User: A methionine sits amid the binding site on my target, a class I cytochrome c from the Bacteroidota/Chlorobiota group. How does my 72-residue minibinder meet it?

Target: MKNTVLIITSGLILSLTLGVSQQNGEWKAPASADKITNPFIGNTTATVEGKKLYKQMCTVCHGNTGKGDGMGGMSLNPRPSNFTTEKFQSQTDGAIYWKLTEGRAPMASYRNILEEEQRWQLVNYMRTLKK

Starting binder: QSEEEREERERRIAQREFRLIQRAVRELKRRGLDEEAGQFGMGTLMLLMQNFPLPEEESRDMQRMLVRLILQ

Structure prediction before any mutation:
């Protein structure tokens, strides 16, 4: 038990040290991503499936309501996006899809992990999280 | 001890911990607790990777295998 607590503590110290060298740039999709058309616009089944995926895979970091306040994201730099904001919601569906596909550390790439349809289902659900 | 020996030991610990995570996820799914399996699996993998940094490809492989298990 002591070794487990010590390992966690050591990991926190190492994370803080590495955080000093983290990237600080704003995450922007390329302009070409704005041309990617969401094939599931208005599709409520896709939104329902997207909610299911979100609750299994995204909530731990982004939170149940998408505020970027999930427990698994508290030590991440940059912090998880807040999907409820106008800043996030003003992006095109294509830009959001591109970000899910490519990722940027610490946000994982879902290319070859989720199918294209599943990534669009998440985009649909994320739109419902606007305040 | 050398840096390589320490990294190798940490990698073996991380792989062992990953197998335990997979086992727990399978058990939660067997009991019909799919949402809990996903949240537990993703949360504990994030902690594992923060505590035991691995080469990028190995981290992606762990993520891929775990997501496939969660979504089965």
């Amino acid at each position: 038990m002591k070794n487990t607590v010590l390992i966690i503590t050591s990991g926190l110290i190492l994370s803080l040290t590495l955080g000093v060298s983290q990237q600080n740039g704003e995450w922007k999709a390329p302009a070409s991503a704005d041309k990617i058309t969401n094939p599931f616009i208005g599709n409520t089944t896709a939104t329902v499936e997207g909610k299911k995926l979100y609750k299994q895979m995204c909530t731990v970091c982004h939170g149940n309501t998408g505020k970027g306040d999930g427990m698994g994201g508290m030590s991440l730099n940059p912090r998880p996006s807040n999907f409820t904001t106008e800043k996030f919601q003003s992006q095109t569906d294509g830009a959001i899809y591109w970000k899910l596909t490519e990722g940027r550390a610490p946000m994982a790439s879902y290319r070859n992990i989720l199918e294209e349809e599943q990534r669009w289902q998440l985009v649909n659900y994320m739109r419902t999280l606007k305040k | 001890q050398s840096e390589e020996e320490r990294e190798e030991r940490e990698r073996r610990i991380a792989q062992r911990e990953f197998r335990l995570i997979q086992r727990a996820v399978r058990e939660l799914k067997r009991r019909g607790l799919d949402e809990e399996a996903g949240q537990f699996g993703m949360g504990t993998l994030m902690l594992l990777m923060q505590n035991f940094p691995l080469p990028e490809e190995e981290s992606r492989d762990m993520q891929r295998m775990l997501v496939r298990l969660i979504l089965q």

Expert: That is target Met57, and binder Met42, Val67 and Leu71 gather against it. The binder's second helix also reaches target Lys55, Ser75 and Leu76, while its third meets target Leu53, Gln56 and Ile113. All structures and binding changes here are computed predictions, not measurements. Each mutant is compared with the baseline, the best design so far.

User: Is the binder worse after swapping Gly38 to Ala, Gly43 to Leu and Val67 to Leu?

Expert: Yes, it is predicted to bind far worse. The glycines originally graze target Gln56 and Val60, and binder Val67 rests against target Met57 and Ile113. The mutant has no reliable placement. Every swap adds bulk, so crowding is plausible, but none can be singled out.

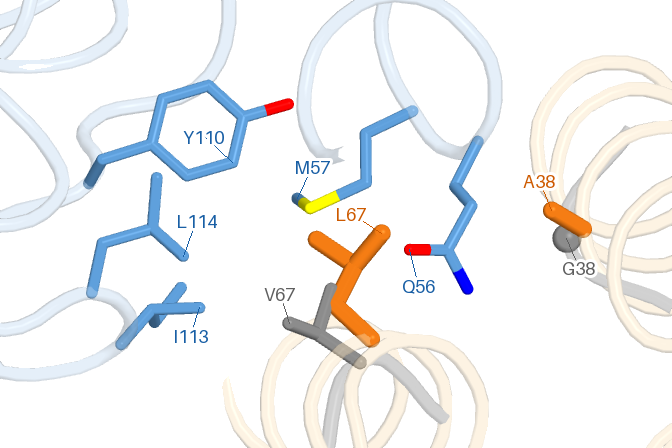
Val67 to Leu and Gly38 to Ala are overlaid on the baseline pose near target Gln56, Met57 and Ile113, with old side chains gray, new ones orange and target residues blue. These views use one predicted model apiece and draw its polar contacts as dashes; the description keeps to bonds found in a majority of the models.

User: Would Arg31 to Gln with Arg64 to Lys hurt binding?

Expert: Yes, it's predicted to hurt. Binder position 31, on the first helix, makes no lasting contact either way, and Lys64 meets target Ile113 as arginine does. Binder Ile70 even gains a backbone hydrogen bond to target Gln56, so the contacts don't explain the decline.

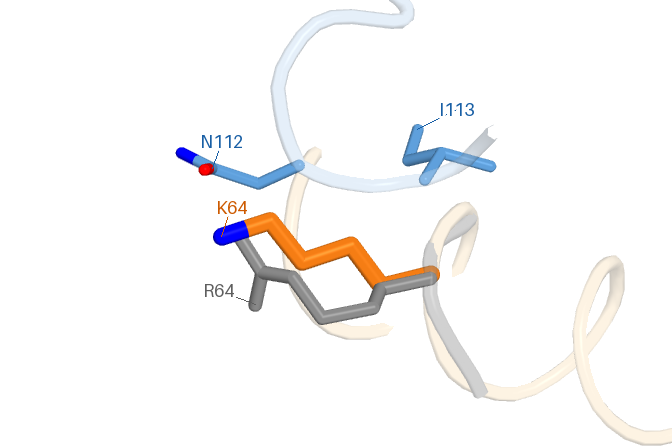
Arg64 to Lys is shown beside target Asn112 and Ile113.

User: What follows from Glu35 to Leu with Phe52 to Arg?

Expert: Decline, predicted to be large. Binder Glu35 lies against target Lys55, while the binder's loop residue Phe52 has no regular partner. The mutant finds no convincing pose. Losing a negative charge beside the lysine may matter, though the loop swap could contribute.

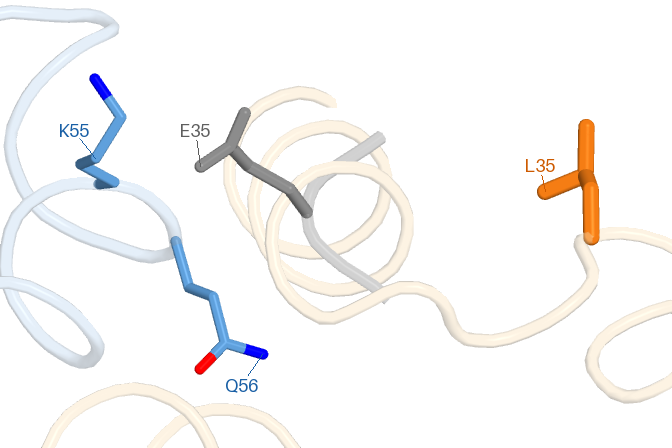
Glu35 to Leu is overlaid on the baseline pose near target Lys55 and Gln56.

User: Are Glu35 to Tyr, Gly38 to Ile and Gln50 to Leu favourable together?

Expert: No, the prediction is strongly unfavourable. The swaps remove the acid beside target Lys55, add bulk near target Gln56 and take away the amide that hydrogen-bonds to target Ser75. Any of these could be costly, and no trustworthy pose emerges to distinguish them.

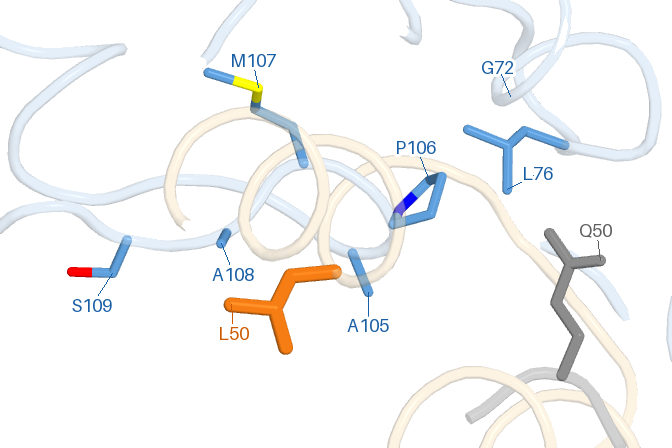
Gln50 to Leu is overlaid on the baseline pose near target Gly72, Leu76 and Pro106.

User: Does binding suffer after Arg68 to Lys and Leu71 to Phe?

Expert: Yes, predicted binding is far worse. Binder Arg68 only brushes target Asn112, whereas Leu71 nestles against target Leu53 and Met57. A rigid aromatic ring may not fit there, but the mutant's placement is too uncertain to tell.

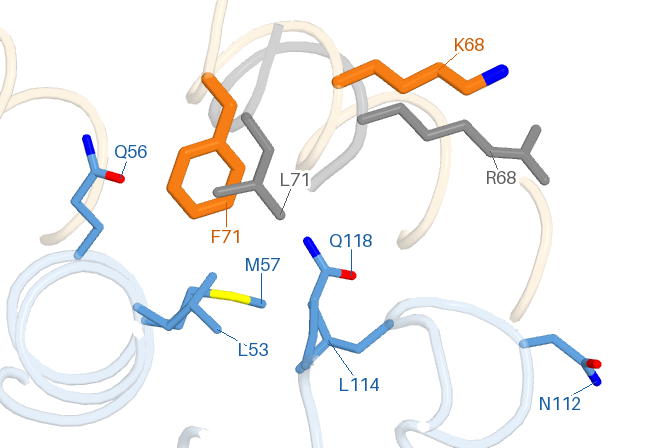
Leu71 to Phe and Arg68 to Lys appear with target Leu53, Met57 and Asn112.

User: Would Met46 to Leu with Arg64 to Lys weaken the binder's hold?

Expert: No, it's predicted to help, and this mutant becomes the baseline. On the binder's second helix, position 46 shifts from target Leu76 to Gly72, while binder Lys64 stays against target Ile113. Compact leucine may suit the surface left open by a glycine. Since Lys64 also appears in an earlier losing pair, Leu46 is the likelier contributor, though it is not tested alone.

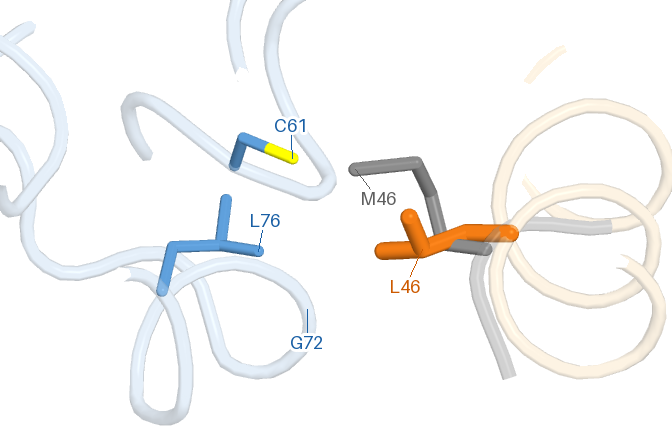
Met46 to Leu is shown among target Cys61, Gly72 and Leu76.

User: Give me a verdict on Gln63 to Met with Met65 to Glu.

Expert: Improvement, by prediction, so both swaps carry forward. On the binder's third helix, Gln63 only skims target Ala108 and Ile113, but Met63 settles against that isoleucine. A flexible nonpolar chain plausibly suits it better than an amide. Binder position 65 has no stable contact before or after, although an indirect contribution remains possible.

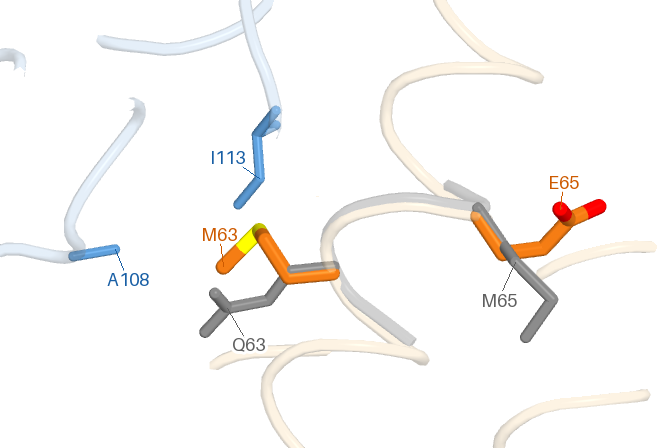
Gln63 to Met and Met65 to Glu appear with target Ala108 and Ile113.

User: Is combining Met49 to Lys, Asp61 to Arg and Arg68 to Lys favourable?

Expert: Yes, it is computed to be favourable, and all three join the baseline. None of these positions holds a steady target contact in either design. Instead, binder Arg60 gains hydrogen bonds to the backbone of target Ser109 and Arg111. Altered charges nearby may steer the arginine toward that loop, but the responsible swap is unclear.

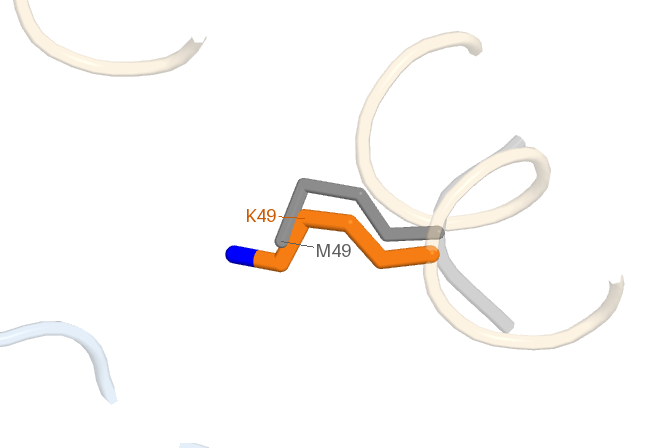
Met49 to Lys is shown with no target residue close enough to draw.

User: Is the binder worse with Glu35 to Gln and Val67 to Ile?

Expert: Yes, far worse in the prediction. Gln35 still meets target Lys55, Ile67 still meets target Met57 and Ile113, and binder Gln39 gains a hydrogen bond to target Thr59. However, binder Arg60 loses both loop bonds and Met63 leaves target Ile113. Isoleucine's extra carbon may displace the third helix, or the lost charge may matter.

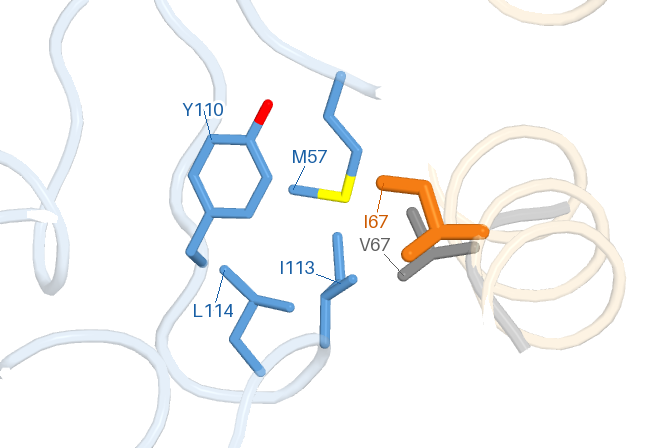
Val67 to Ile is shown among target Met57, Tyr110, Ile113 and Leu114.

User: Would Gly38 to Arg with Gln39 to Phe hurt?

Expert: Yes, it's predicted to hurt badly. In the baseline, binder Gln39 hydrogen-bonds to the backbone of target Lys55 and shares a backbone-to-backbone bond with target Gln56. Phenylalanine's side chain cannot replace the first, and arginine may crowd the space that glycine leaves. The mutant cannot be placed with confidence.

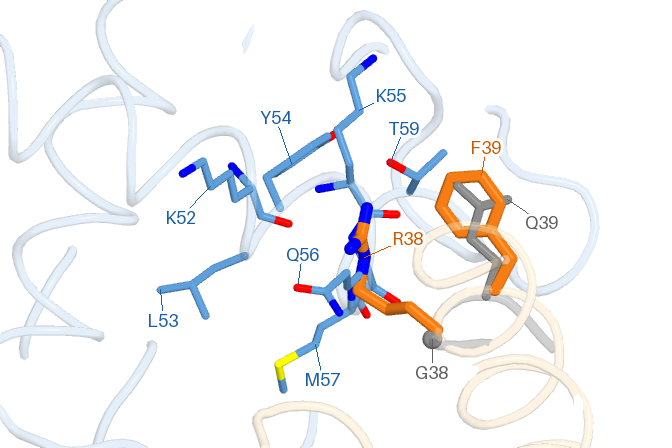
Gln39 to Phe and Gly38 to Arg are overlaid on the baseline pose near target Lys55, Gln56 and Thr59.

User: Sum up Leu46 to Ile with Met63 to Ala.

Expert: Decline, and a steep one as modelled. Ile46 only grazes target Cys61, Gly72 and Leu76, where leucine sits against the glycine. Ala63 scarcely reaches target Ile113, and binder Arg60 loses both loop bonds. Shortening position 63 may remove packing that supports the arginine, though this pair cannot separate the swaps.

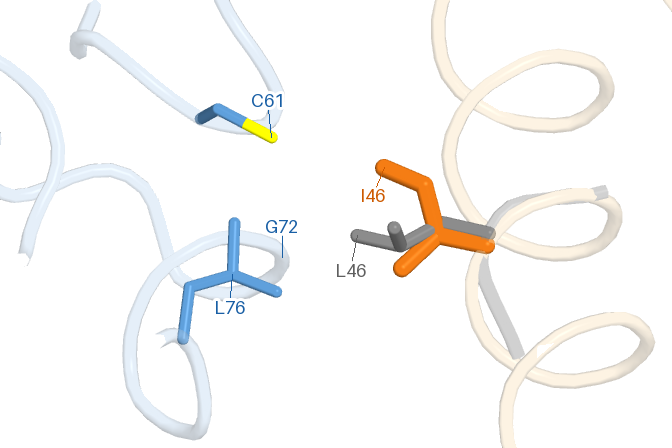
Leu46 to Ile appears beside target Cys61, Gly72 and Leu76.

User: Is Gln39 to Tyr with Lys64 to Thr a favourable change?

Expert: No, it is expected to be very unfavourable. Tyr39 trades the hydrogen bonds to target Lys55 and Gln56 for packing against target Thr59 and Val60. The shorter Thr64 only brushes target Asn112 and Ile113, and binder Arg60 loses its loop bonds. The new packing apparently cannot offset losses on both helices.

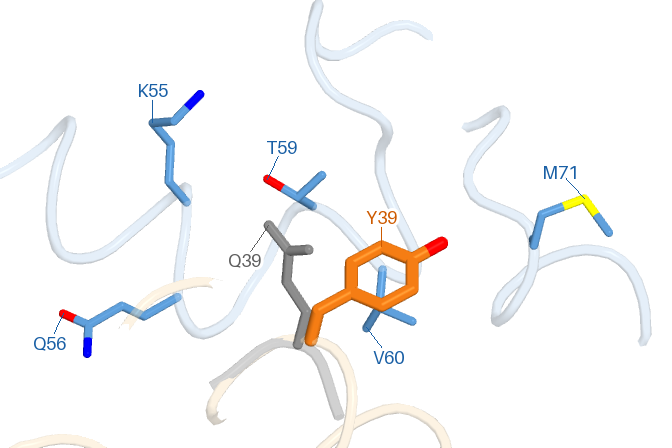
Gln39 to Tyr is shown with target Lys55, Gln56, Thr59 and Val60.

User: Does it bind worse after Asp34 to Gln and Gln39 to Trp?

Expert: Yes, it is predicted to bind worse. Binder position 34 skims target Gln56 either way. Trp39 keeps the backbone bond with that glutamine and leans on target Val60, but lacks the bond to target Lys55. That suggests aromatic bulk is a poor substitute for a well-placed amide here.

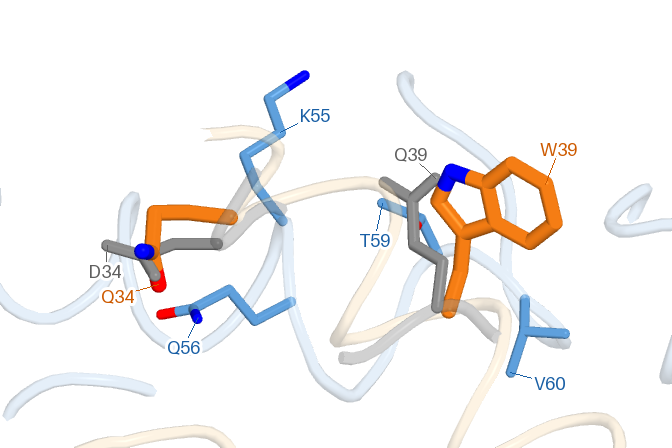
Gln39 to Trp and Asp34 to Gln appear near target Lys55, Gln56 and Val60.

User: Would Thr44 to Ala, Leu46 to Ile and Arg61 to Glu hurt binding?

Expert: No, the prediction shows no real effect, and the baseline stays. Binder positions 44 and 61 have no lasting contacts either way, while Ile46 again loosens the contact with target Gly72. This tolerance points to Ala63 as the likelier problem in the earlier Ile46 mutant. It also suggests binder position 61 need not be positive.

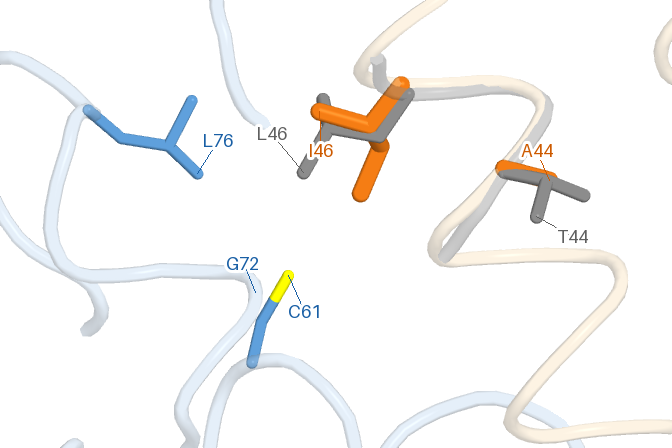
Leu46 to Ile and Thr44 to Ala appear with target Cys61, Gly72 and Leu76.

User: What verdict describes Glu35 to Leu, Arg60 to Tyr and Lys64 to Phe?

Expert: Decline, predicted to be severe. The original residues meet target Lys55, the backbone of target Ser109 and Arg111, and target Ile113, respectively. No dependable pose remains. Tyrosine is unlikely to reproduce arginine's two bonds, but with three charges removed together, the cause is unresolved.

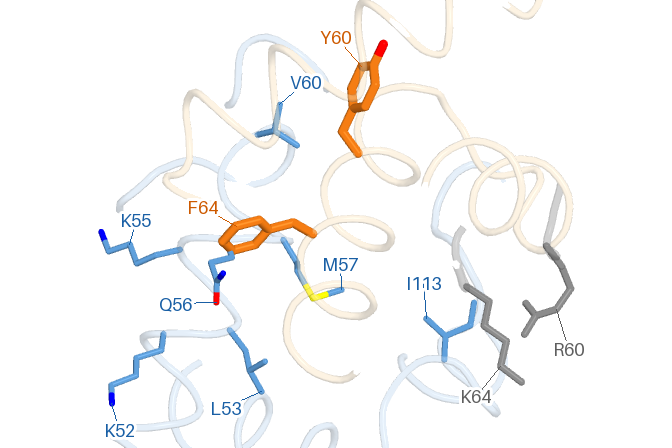
Arg60 to Tyr and Lys64 to Phe are overlaid on the baseline pose, with target Lys55, Met57 and Ile113 drawn.

User: Does Met42 to Lys with Met63 to Leu favour binding?

Expert: No, it is modelled as highly unfavourable. Lys42 replaces packing against target Met57 with hydrogen bonds to its backbone and to target Tyr110, while Leu63 still meets target Ile113. Binder Gln39 exchanges its bond to target Lys55 for one to Thr59, binder Leu46 leaves target Gly72, and binder Arg60 releases target Ser109. Putting a charge into the nonpolar centre may disturb the whole interface.

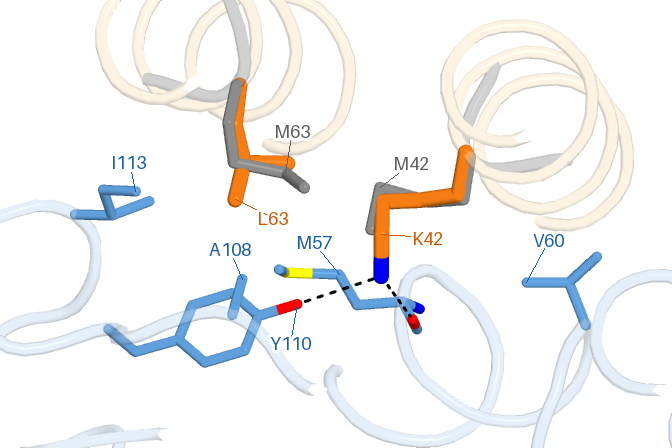
Met42 to Lys and Met63 to Leu appear near target Met57, Tyr110 and Ile113, with the old binder overlaid on the new pose.

User: Is the binder worse after Arg60 to Met and Leu71 to Lys?

Expert: Yes, expected binding is far worse. Met60 rests against target Ile113 but gives up both loop bonds. Lys71 leaves target Leu53 and Met57 to touch and hydrogen-bond with target Gln118. Both swaps seem to sacrifice well-matched chemistry, so neither takes the blame alone.

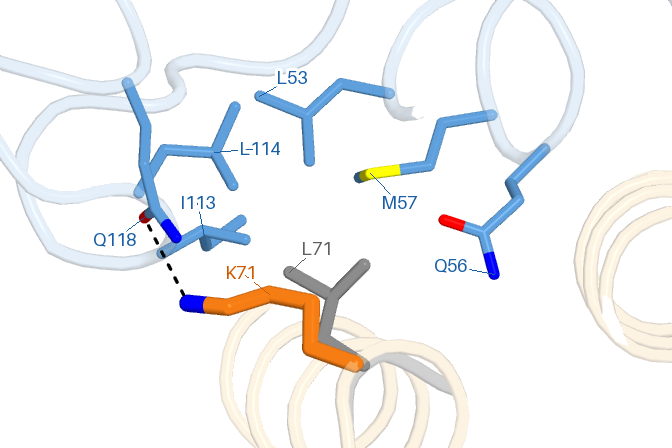
Leu71 to Lys is shown with target Leu53, Met57 and Gln118.

User: Which design comes out best, and what does this target want?

Expert: The best carries Met46 to Leu, Met49 to Lys, Asp61 to Arg, Gln63 to Met, Arg64 to Lys, Met65 to Glu and Arg68 to Lys. It is predicted to bind far better than the start, with a confidently modelled interface.

Final binder: QSEEEREERERRIAQREFRLIQRAVRELKRRGLDEEAGQFGMGTLLLLKQNFPLPEEESRRMMKELVKLILQ

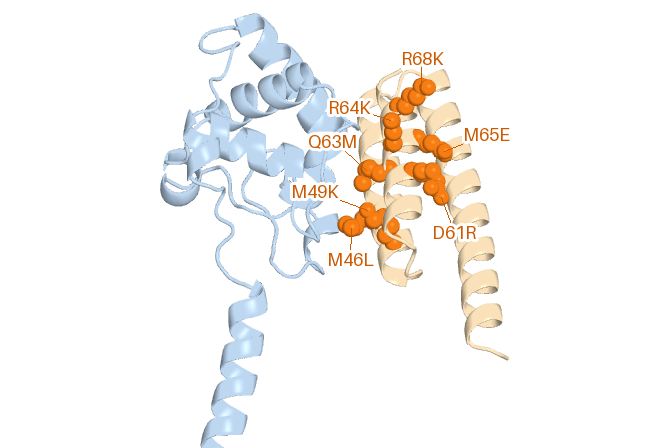
The whole final complex shows the target in pale blue and the binder in pale orange, with side chains that differ from the start as orange spheres.

The predictions favour a nonpolar centre: binder Met42, Val67 and Leu71 around target Met57, and binder Met63, Val67 and the long stem of Lys64 against target Ile113. Binder Leu46 covers target Gly72, where isoleucine also seems tolerated.

Around that centre, they favour polar side chains, especially ones that reach the target's backbone: binder Gln39 for target Lys55, and binder Arg60 for target Ser109 and Arg111. The best design also keeps binder Glu35 beside target Lys55, binder Gln50 bonded to target Ser75, and binder Ile70 against target Gln56.

Because the swaps come in groups, the cautions are inferences. On the binder, the predictions argue against enlarging Gly38, Val67 or Leu71, putting aromatics at 39, placing lysine at 42 or 71, trimming 63 or 64 to small residues, and replacing Glu35 or Arg60. They favour preserving the existing contacts together, since several mutants gain a hydrogen bond and still fare worse.